A binder at this site has to cover a patch of hydrophobic side chains while accommodating the acidic and basic groups around it, which are costly to strip of water unless they find new partners. The target is a YgiT-type zinc finger protein from Chloroflexota, and the binder is a nanobody. Nothing here has been assayed: all structures and effects on binding are computed.

Target sequence: MSMCEYCDTNESQVLKRVTVTRQRHGQWYIFEDVPALVCPHCGHRYFDAEVLEAMESRMRDMPADARAVTAYAISLSEKTA

Starting nanobody: QVQLVESGGGLVQAGGSLRLSCAASGFTDSISYAYWYRQAPGKEREWVAAIHWRLGSTEYADSVKGRFTISRDNAKNTVYLQMNSLKPEDTAVYYCYVIAGDVYWGQGTQVTVSA

Residues are numbered sequentially along each chain, with no antibody numbering scheme. At the start, the binder's Tyr33, Tyr35, Ala50, Glu59 and Ile99 together cover target Leu15, Pro35 and Val51. Binder Ser32 and His52 both hydrogen-bond to target Asp48, while framework Trp47 rests against target Arg17.

Round 1. If H52V/G101Y is made, binding to the target is predicted to be far poorer. In the starting design, binder His52 in CDR2 lies against target Leu37 as well as bonding to Asp48, and Gly101 in CDR3 makes backbone hydrogen bonds with target Glu50 and Ala54. The variant has no reliable placement. Valine cannot replace histidine's hydrogen bond, but either mutation could be responsible. The starting design remains the current lead.

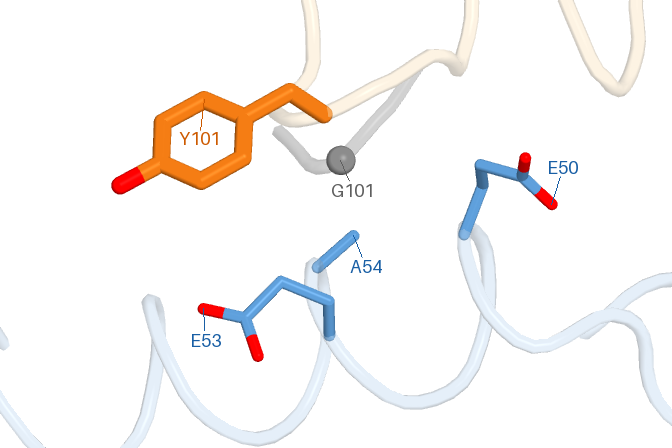
G101Y overlaid on the earlier pose, with the old residue in gray, the new side chain in orange and target Glu50, Glu53 and Ala54 in blue. Dashes in these pictures mark polar contacts in a single prediction; some don't hold up in repeat predictions, and the text doesn't count them.

Round 2. Next to the current lead, the Y33I/I99N variant is predicted to bind far worse. Binder Tyr33 in CDR1 spans target Leu15, Pro35 and Val51, and Ile99 in CDR3 shares the latter two. With both replaced, the binding geometry is uncertain. Losing a ring while adding a polar amide plausibly leaves this hydrophobic patch poorly covered, and the pair is dropped.

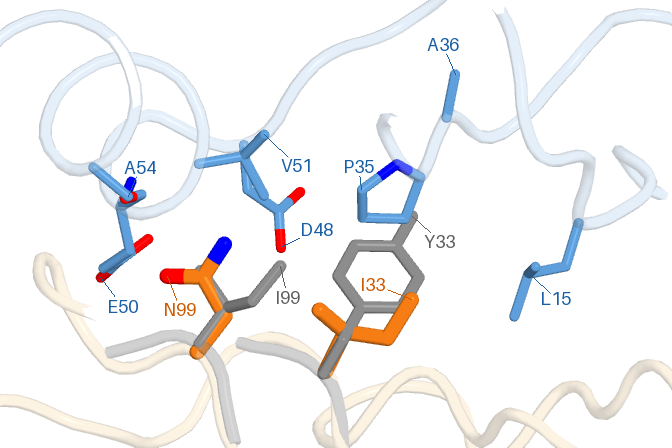
Y33I/I99N superimposed on the earlier pose, near target Leu15, Pro35 and Val51.

Round 3. Against the target, the D102L/V103I form is expected to perform on a par with the current lead. In CDR3, Leu102 only grazes target Ala54 and Ser57, as the aspartate does. Ile103 sits more snugly than valine against target Ala54 and Arg58, yet the added hydrocarbon brings no evident benefit. Neither mutation is kept.

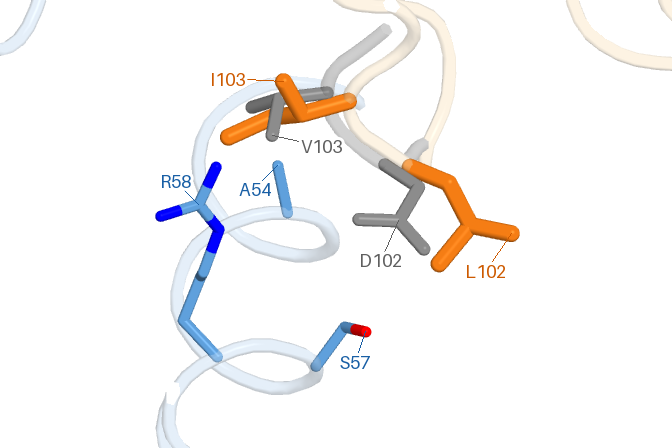
D102L/V103I beside target Ala54, Ser57 and Arg58.

Round 4. With Y33D/E59W, modelled binding becomes much poorer. Binder Tyr33 and the CDR2 residue Glu59 both lean on target Leu15 beforehand, and no dependable pose emerges afterwards. Aspartate would put a charge on the hydrophobic patch, close to target Asp48, though the bulky tryptophan may also contribute. The current lead stands.

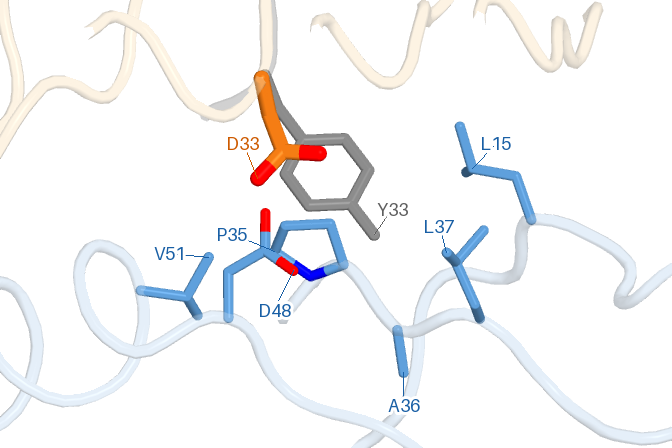
Y33D overlaid on the earlier pose, among target Leu15, Pro35, Asp48 and Val51.

Round 5. Compared with the current lead, Y35F/A100V is computed to bind far worse. Binder Tyr35 in CDR1 rests on target Pro35, and Ala100 in CDR3 just brushes target Glu50. Removing a hydroxyl and adding a branched side chain leaves the nanobody without a trustworthy placement. The old contacts do not explain so large a loss, and both mutations are discarded.

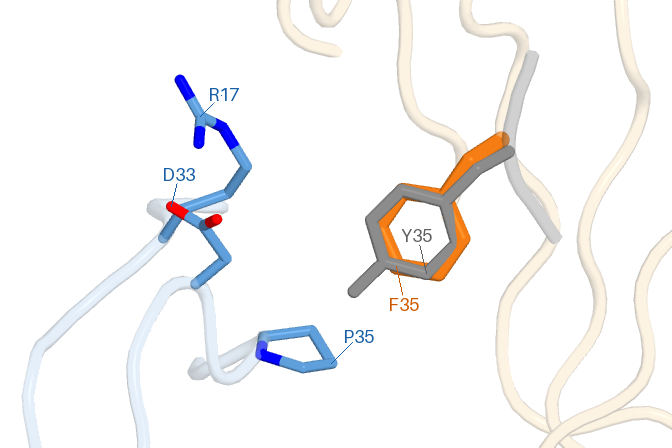
Y35F with target Arg17, Asp33 and Pro35.

Round 6. The S57L form is predicted to perform better against the target than the current lead. Whether serine or leucine, this CDR2 residue makes only glancing contact with target Gln13, Leu15 and Leu37. A nonpolar side chain may suit the neighbouring leucines, although the contacts show no clear cause. S57L is carried forward.

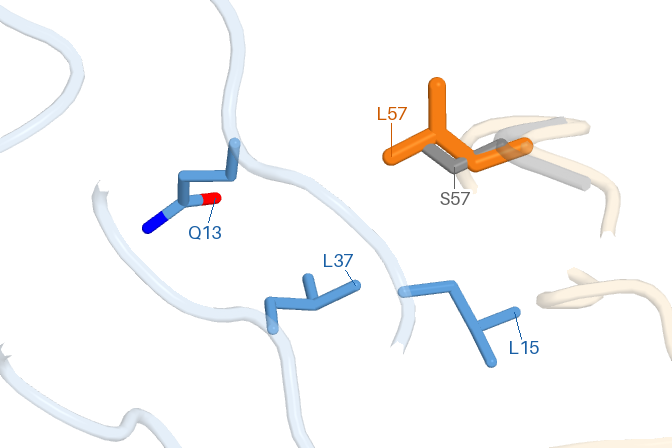
S57L near target Gln13, Leu15 and Leu37.

Round 7. If G101R/V103Q is introduced, binding is expected to improve. Binder Arg101 gives up glycine's backbone hydrogen bonds and only skims target Glu50. Where Val103 lies against target Arg58, Gln103 hydrogen-bonds to it and rests on Ala54. Elsewhere, binder Glu59 gains a bond to the backbone of target Arg17, Ile99 trades target Pro35 for Glu50, and Ser32 loses its packing against target Asp48. An amide oxygen is a good partner for arginine, and Arg101 may favor the acidic surroundings, but their contributions cannot be separated. Both join the current lead.

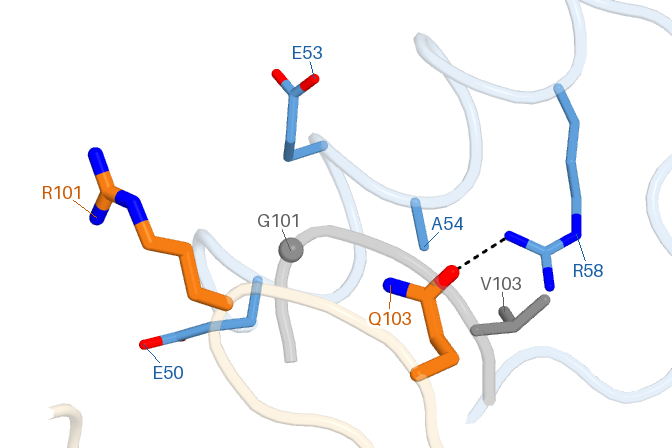
G101R/V103Q alongside target Glu50, Glu53, Ala54 and Arg58.

Round 8. Relative to the current lead, the E59G/D102E variant binds far worse in the model. Gly59 loses both the contact with target Leu15 and the bond to the Arg17 backbone, and binder Leu55 slips off target Ser2. Binder position 102 has no lasting contact in either form. Removal of the Glu59 side chain therefore seems the likelier cause, and the pair is set aside.

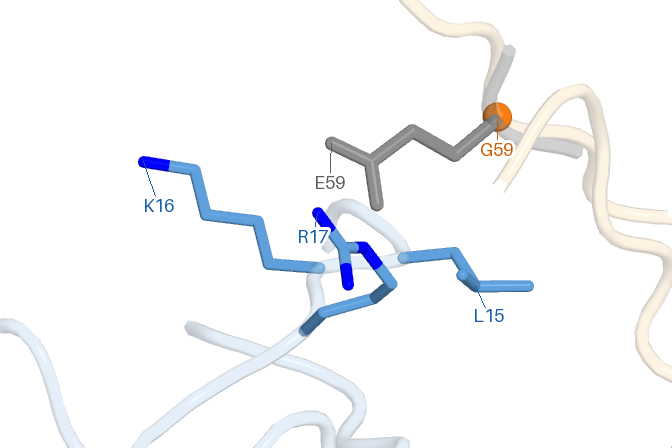
E59G beside target Leu15, Lys16 and Arg17.

Round 9. Against the target, Y35Q is computed to outperform the current lead. Binder Gln35 touches target Pro35 more lightly than tyrosine does, while Ile99 regains Pro35 and Ala50 settles on target Leu15. Binder Leu55 loses its packing with target Ser2, and Glu59 its bond to target Arg17. The slimmer side chain may let its neighbours seat better on the hydrophobic patch. Y35Q is kept.

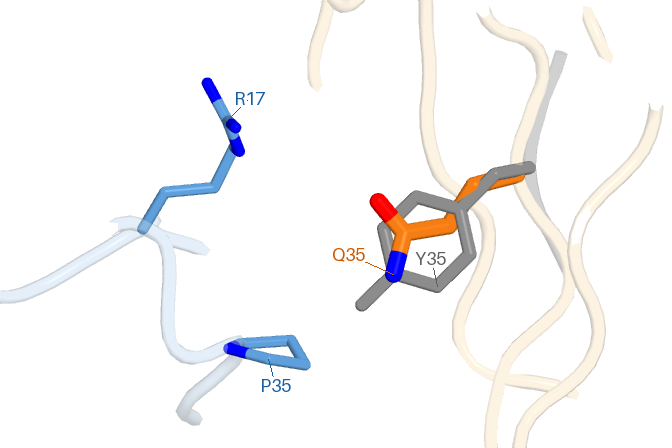
Y35Q with target Arg17 and Pro35.

Round 10. Once S32H is made, predicted binding is far poorer. Ser32 in CDR1 hydrogen-bonds to target Asp48 and tucks against Glu50, whereas the histidine variant cannot be placed with any certainty. A ring probably cannot reproduce the bond of a short hydroxyl in that space. Serine stays.

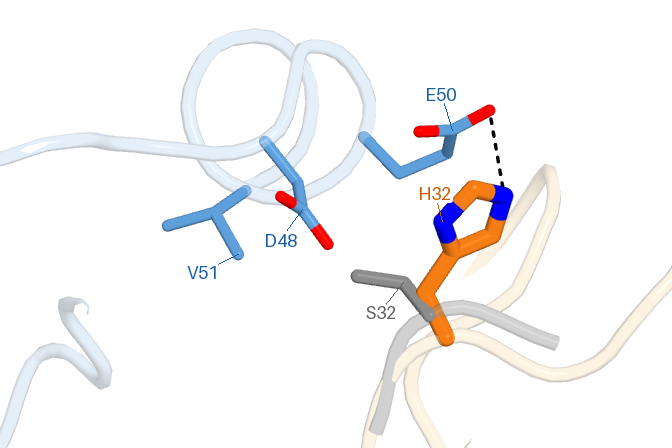
S32H near target Asp48, Glu50 and Val51.

Round 11. Next to the current lead, D102E/Q103T is predicted to bind about equally well. Binder Thr103 preserves the hydrogen bond to target Arg58 but loses the packing on Ala54. Glu102 just reaches target Ser57, and Ile99 comes away from target Glu50. Either polar side chain apparently serves at position 103, and the tolerance of Glu102 here adds to the suspicion of E59G in round 8. The current lead is unchanged.

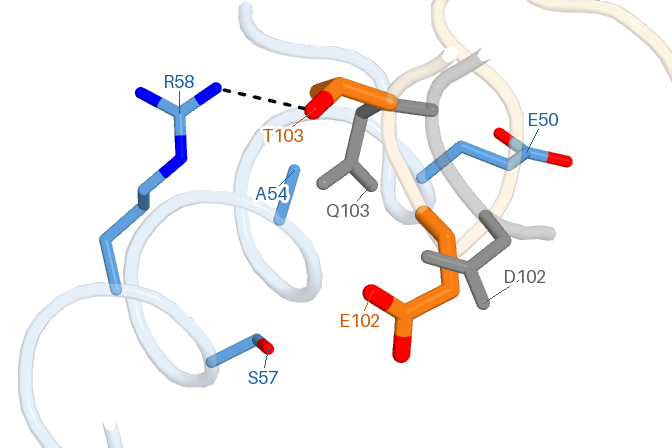
D102E/Q103T beside target Glu50, Ala54, Ser57 and Arg58.

Round 12. The S32R form is expected to perform far worse against the target than the current lead. In place of the pose with binder Ser32 bonded to target Asp48, there is no convincing arrangement. Arginine would complement the charges of target Asp48 and Glu50, so this result, like the histidine one, suggests that size matters more than charge here. The mutation is rejected.

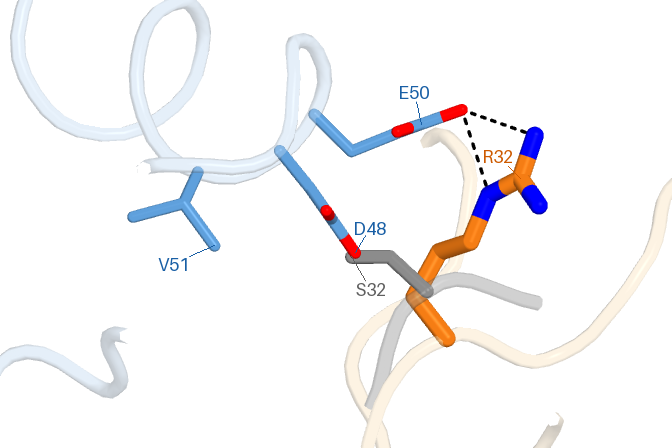
S32R near target Asp48, Glu50 and Val51.

Round 13. If Y33G is made, binding is predicted to fall sharply. Glycine removes the binder ring that covers target Leu15, Pro35 and Val51, and the complex is no longer well defined. This single mutation shows that Tyr33 matters in its own right, probably through its broad packing surface, though glycine may also loosen the loop. Tyrosine is retained.

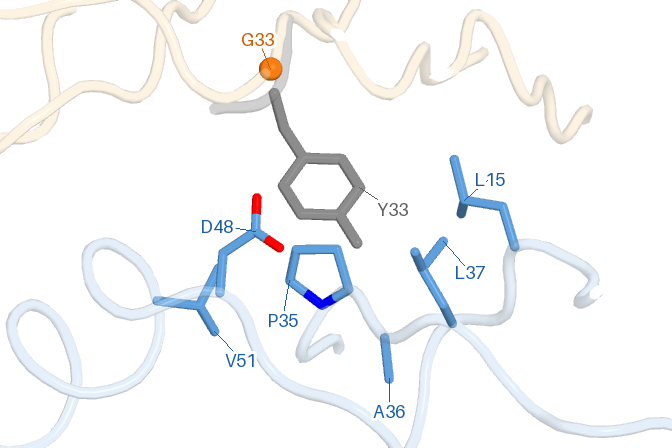
Y33G superimposed on the earlier pose, facing target Leu15, Pro35 and Val51.

Round 14. Beside the current lead, the I99V variant is computed to bind worse. Binder Ile99 reaches target Pro35, Glu50 and Val51, while valine holds on to Glu50 alone. Being one carbon smaller seems enough to forfeit the hydrophobic contacts, and isoleucine stays.

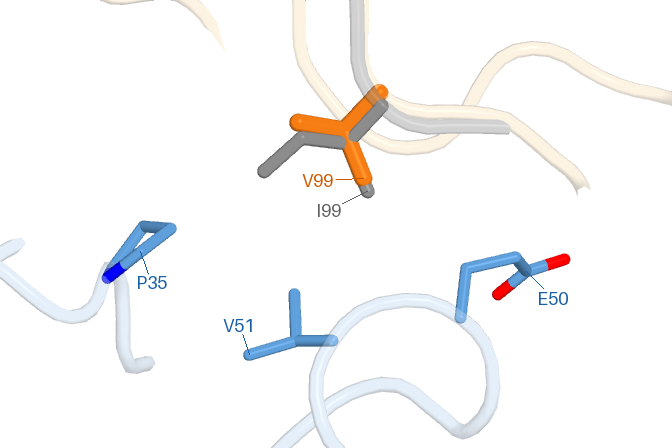
I99V with target Pro35, Glu50 and Val51.

Round 15. Against the target, the L55R/D102E form is predicted to do better than the current lead. In CDR2, Leu55 only brushes target Met1, Ser2 and Leu37, whereas Arg55 hydrogen-bonds to target Gln13. Binder Leu57 now also sits firmly on target Leu37, while position 102 still lacks a stable partner. The contacts point to arginine, a long hydrogen-bond donor, although it is not tested alone. Both mutations are carried forward.

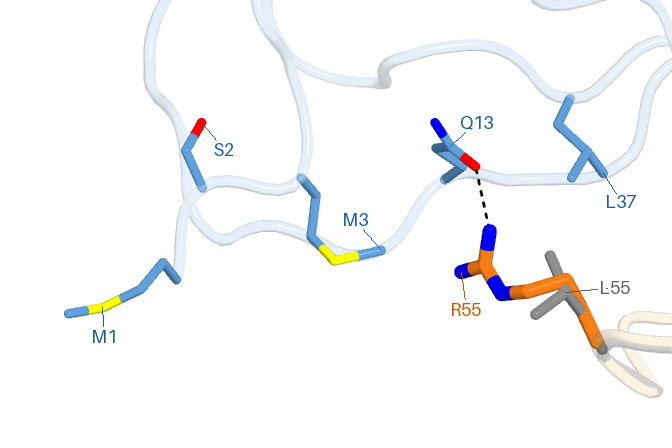
L55R among target Met1, Ser2, Met3, Gln13 and Leu37.

Round 16. With H52L/R54N, binding is expected to be far poorer. Binder His52 contacts target Leu37 and bonds to Asp48, while its CDR2 neighbour Arg54 has no persistent target contact. The variant yields no credible pose. As in round 1, a nonpolar residue at position 52 would deprive Asp48 of a partner, but a second mutation clouds the inference both times. The pair is dropped.

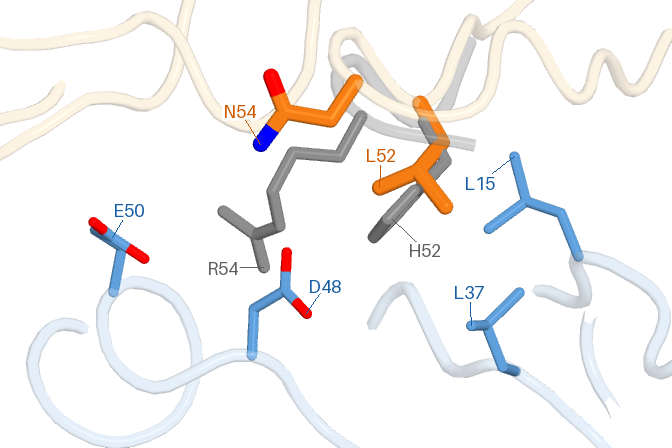
H52L/R54N with target Leu15, Leu37, Asp48 and Glu50.

The best design is the one from round 15. It carries Y35Q/L55R/S57L/G101R/D102E/V103Q and is predicted to bind far better than the start, with a confidently modelled interface.

Final nanobody: QVQLVESGGGLVQAGGSLRLSCAASGFTDSISYAQWYRQAPGKEREWVAAIHWRRGLTEYADSVKGRFTISRDNAKNTVYLQMNSLKPEDTAVYYCYVIAREQYWGQGTQVTVSA

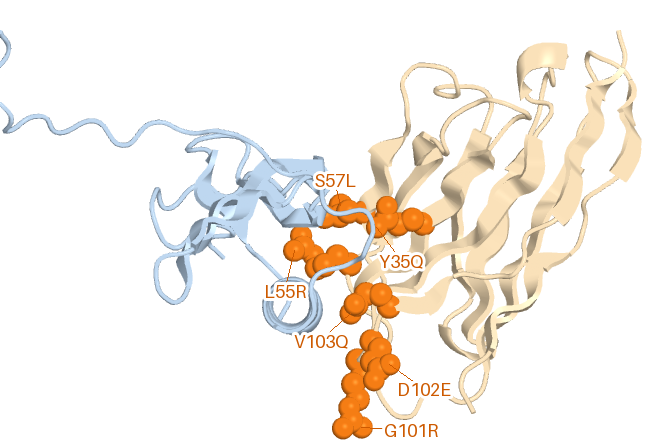
The whole final complex, with the target in pale blue, the binder in pale orange and the side chains that differ from the start as orange spheres.

The predictions favor a binder that covers the hydrophobic patch and supplies hydrogen bonds around it. At the centre, that means a broad aromatic side chain at binder position 33, over target Leu15, Pro35 and Val51, and the reach of isoleucine at 99. Target Asp48 appears best served by a small hydroxyl at binder position 32 and, less certainly, histidine at 52. Binder Trp47, Ala50 and Glu59 complete the cover of target Arg17 and Leu15.

Around this core, the favored binder has glutamine at 35 and leucine at 57. On the evidence of paired mutations, it also has a long donor at 55 for target Gln13 and a neutral polar group at 103 for target Arg58. The predictions argue against bulk at binder position 32 and against trimming 33 or 99, and probably also against an aliphatic residue at 52 or glycine at 59.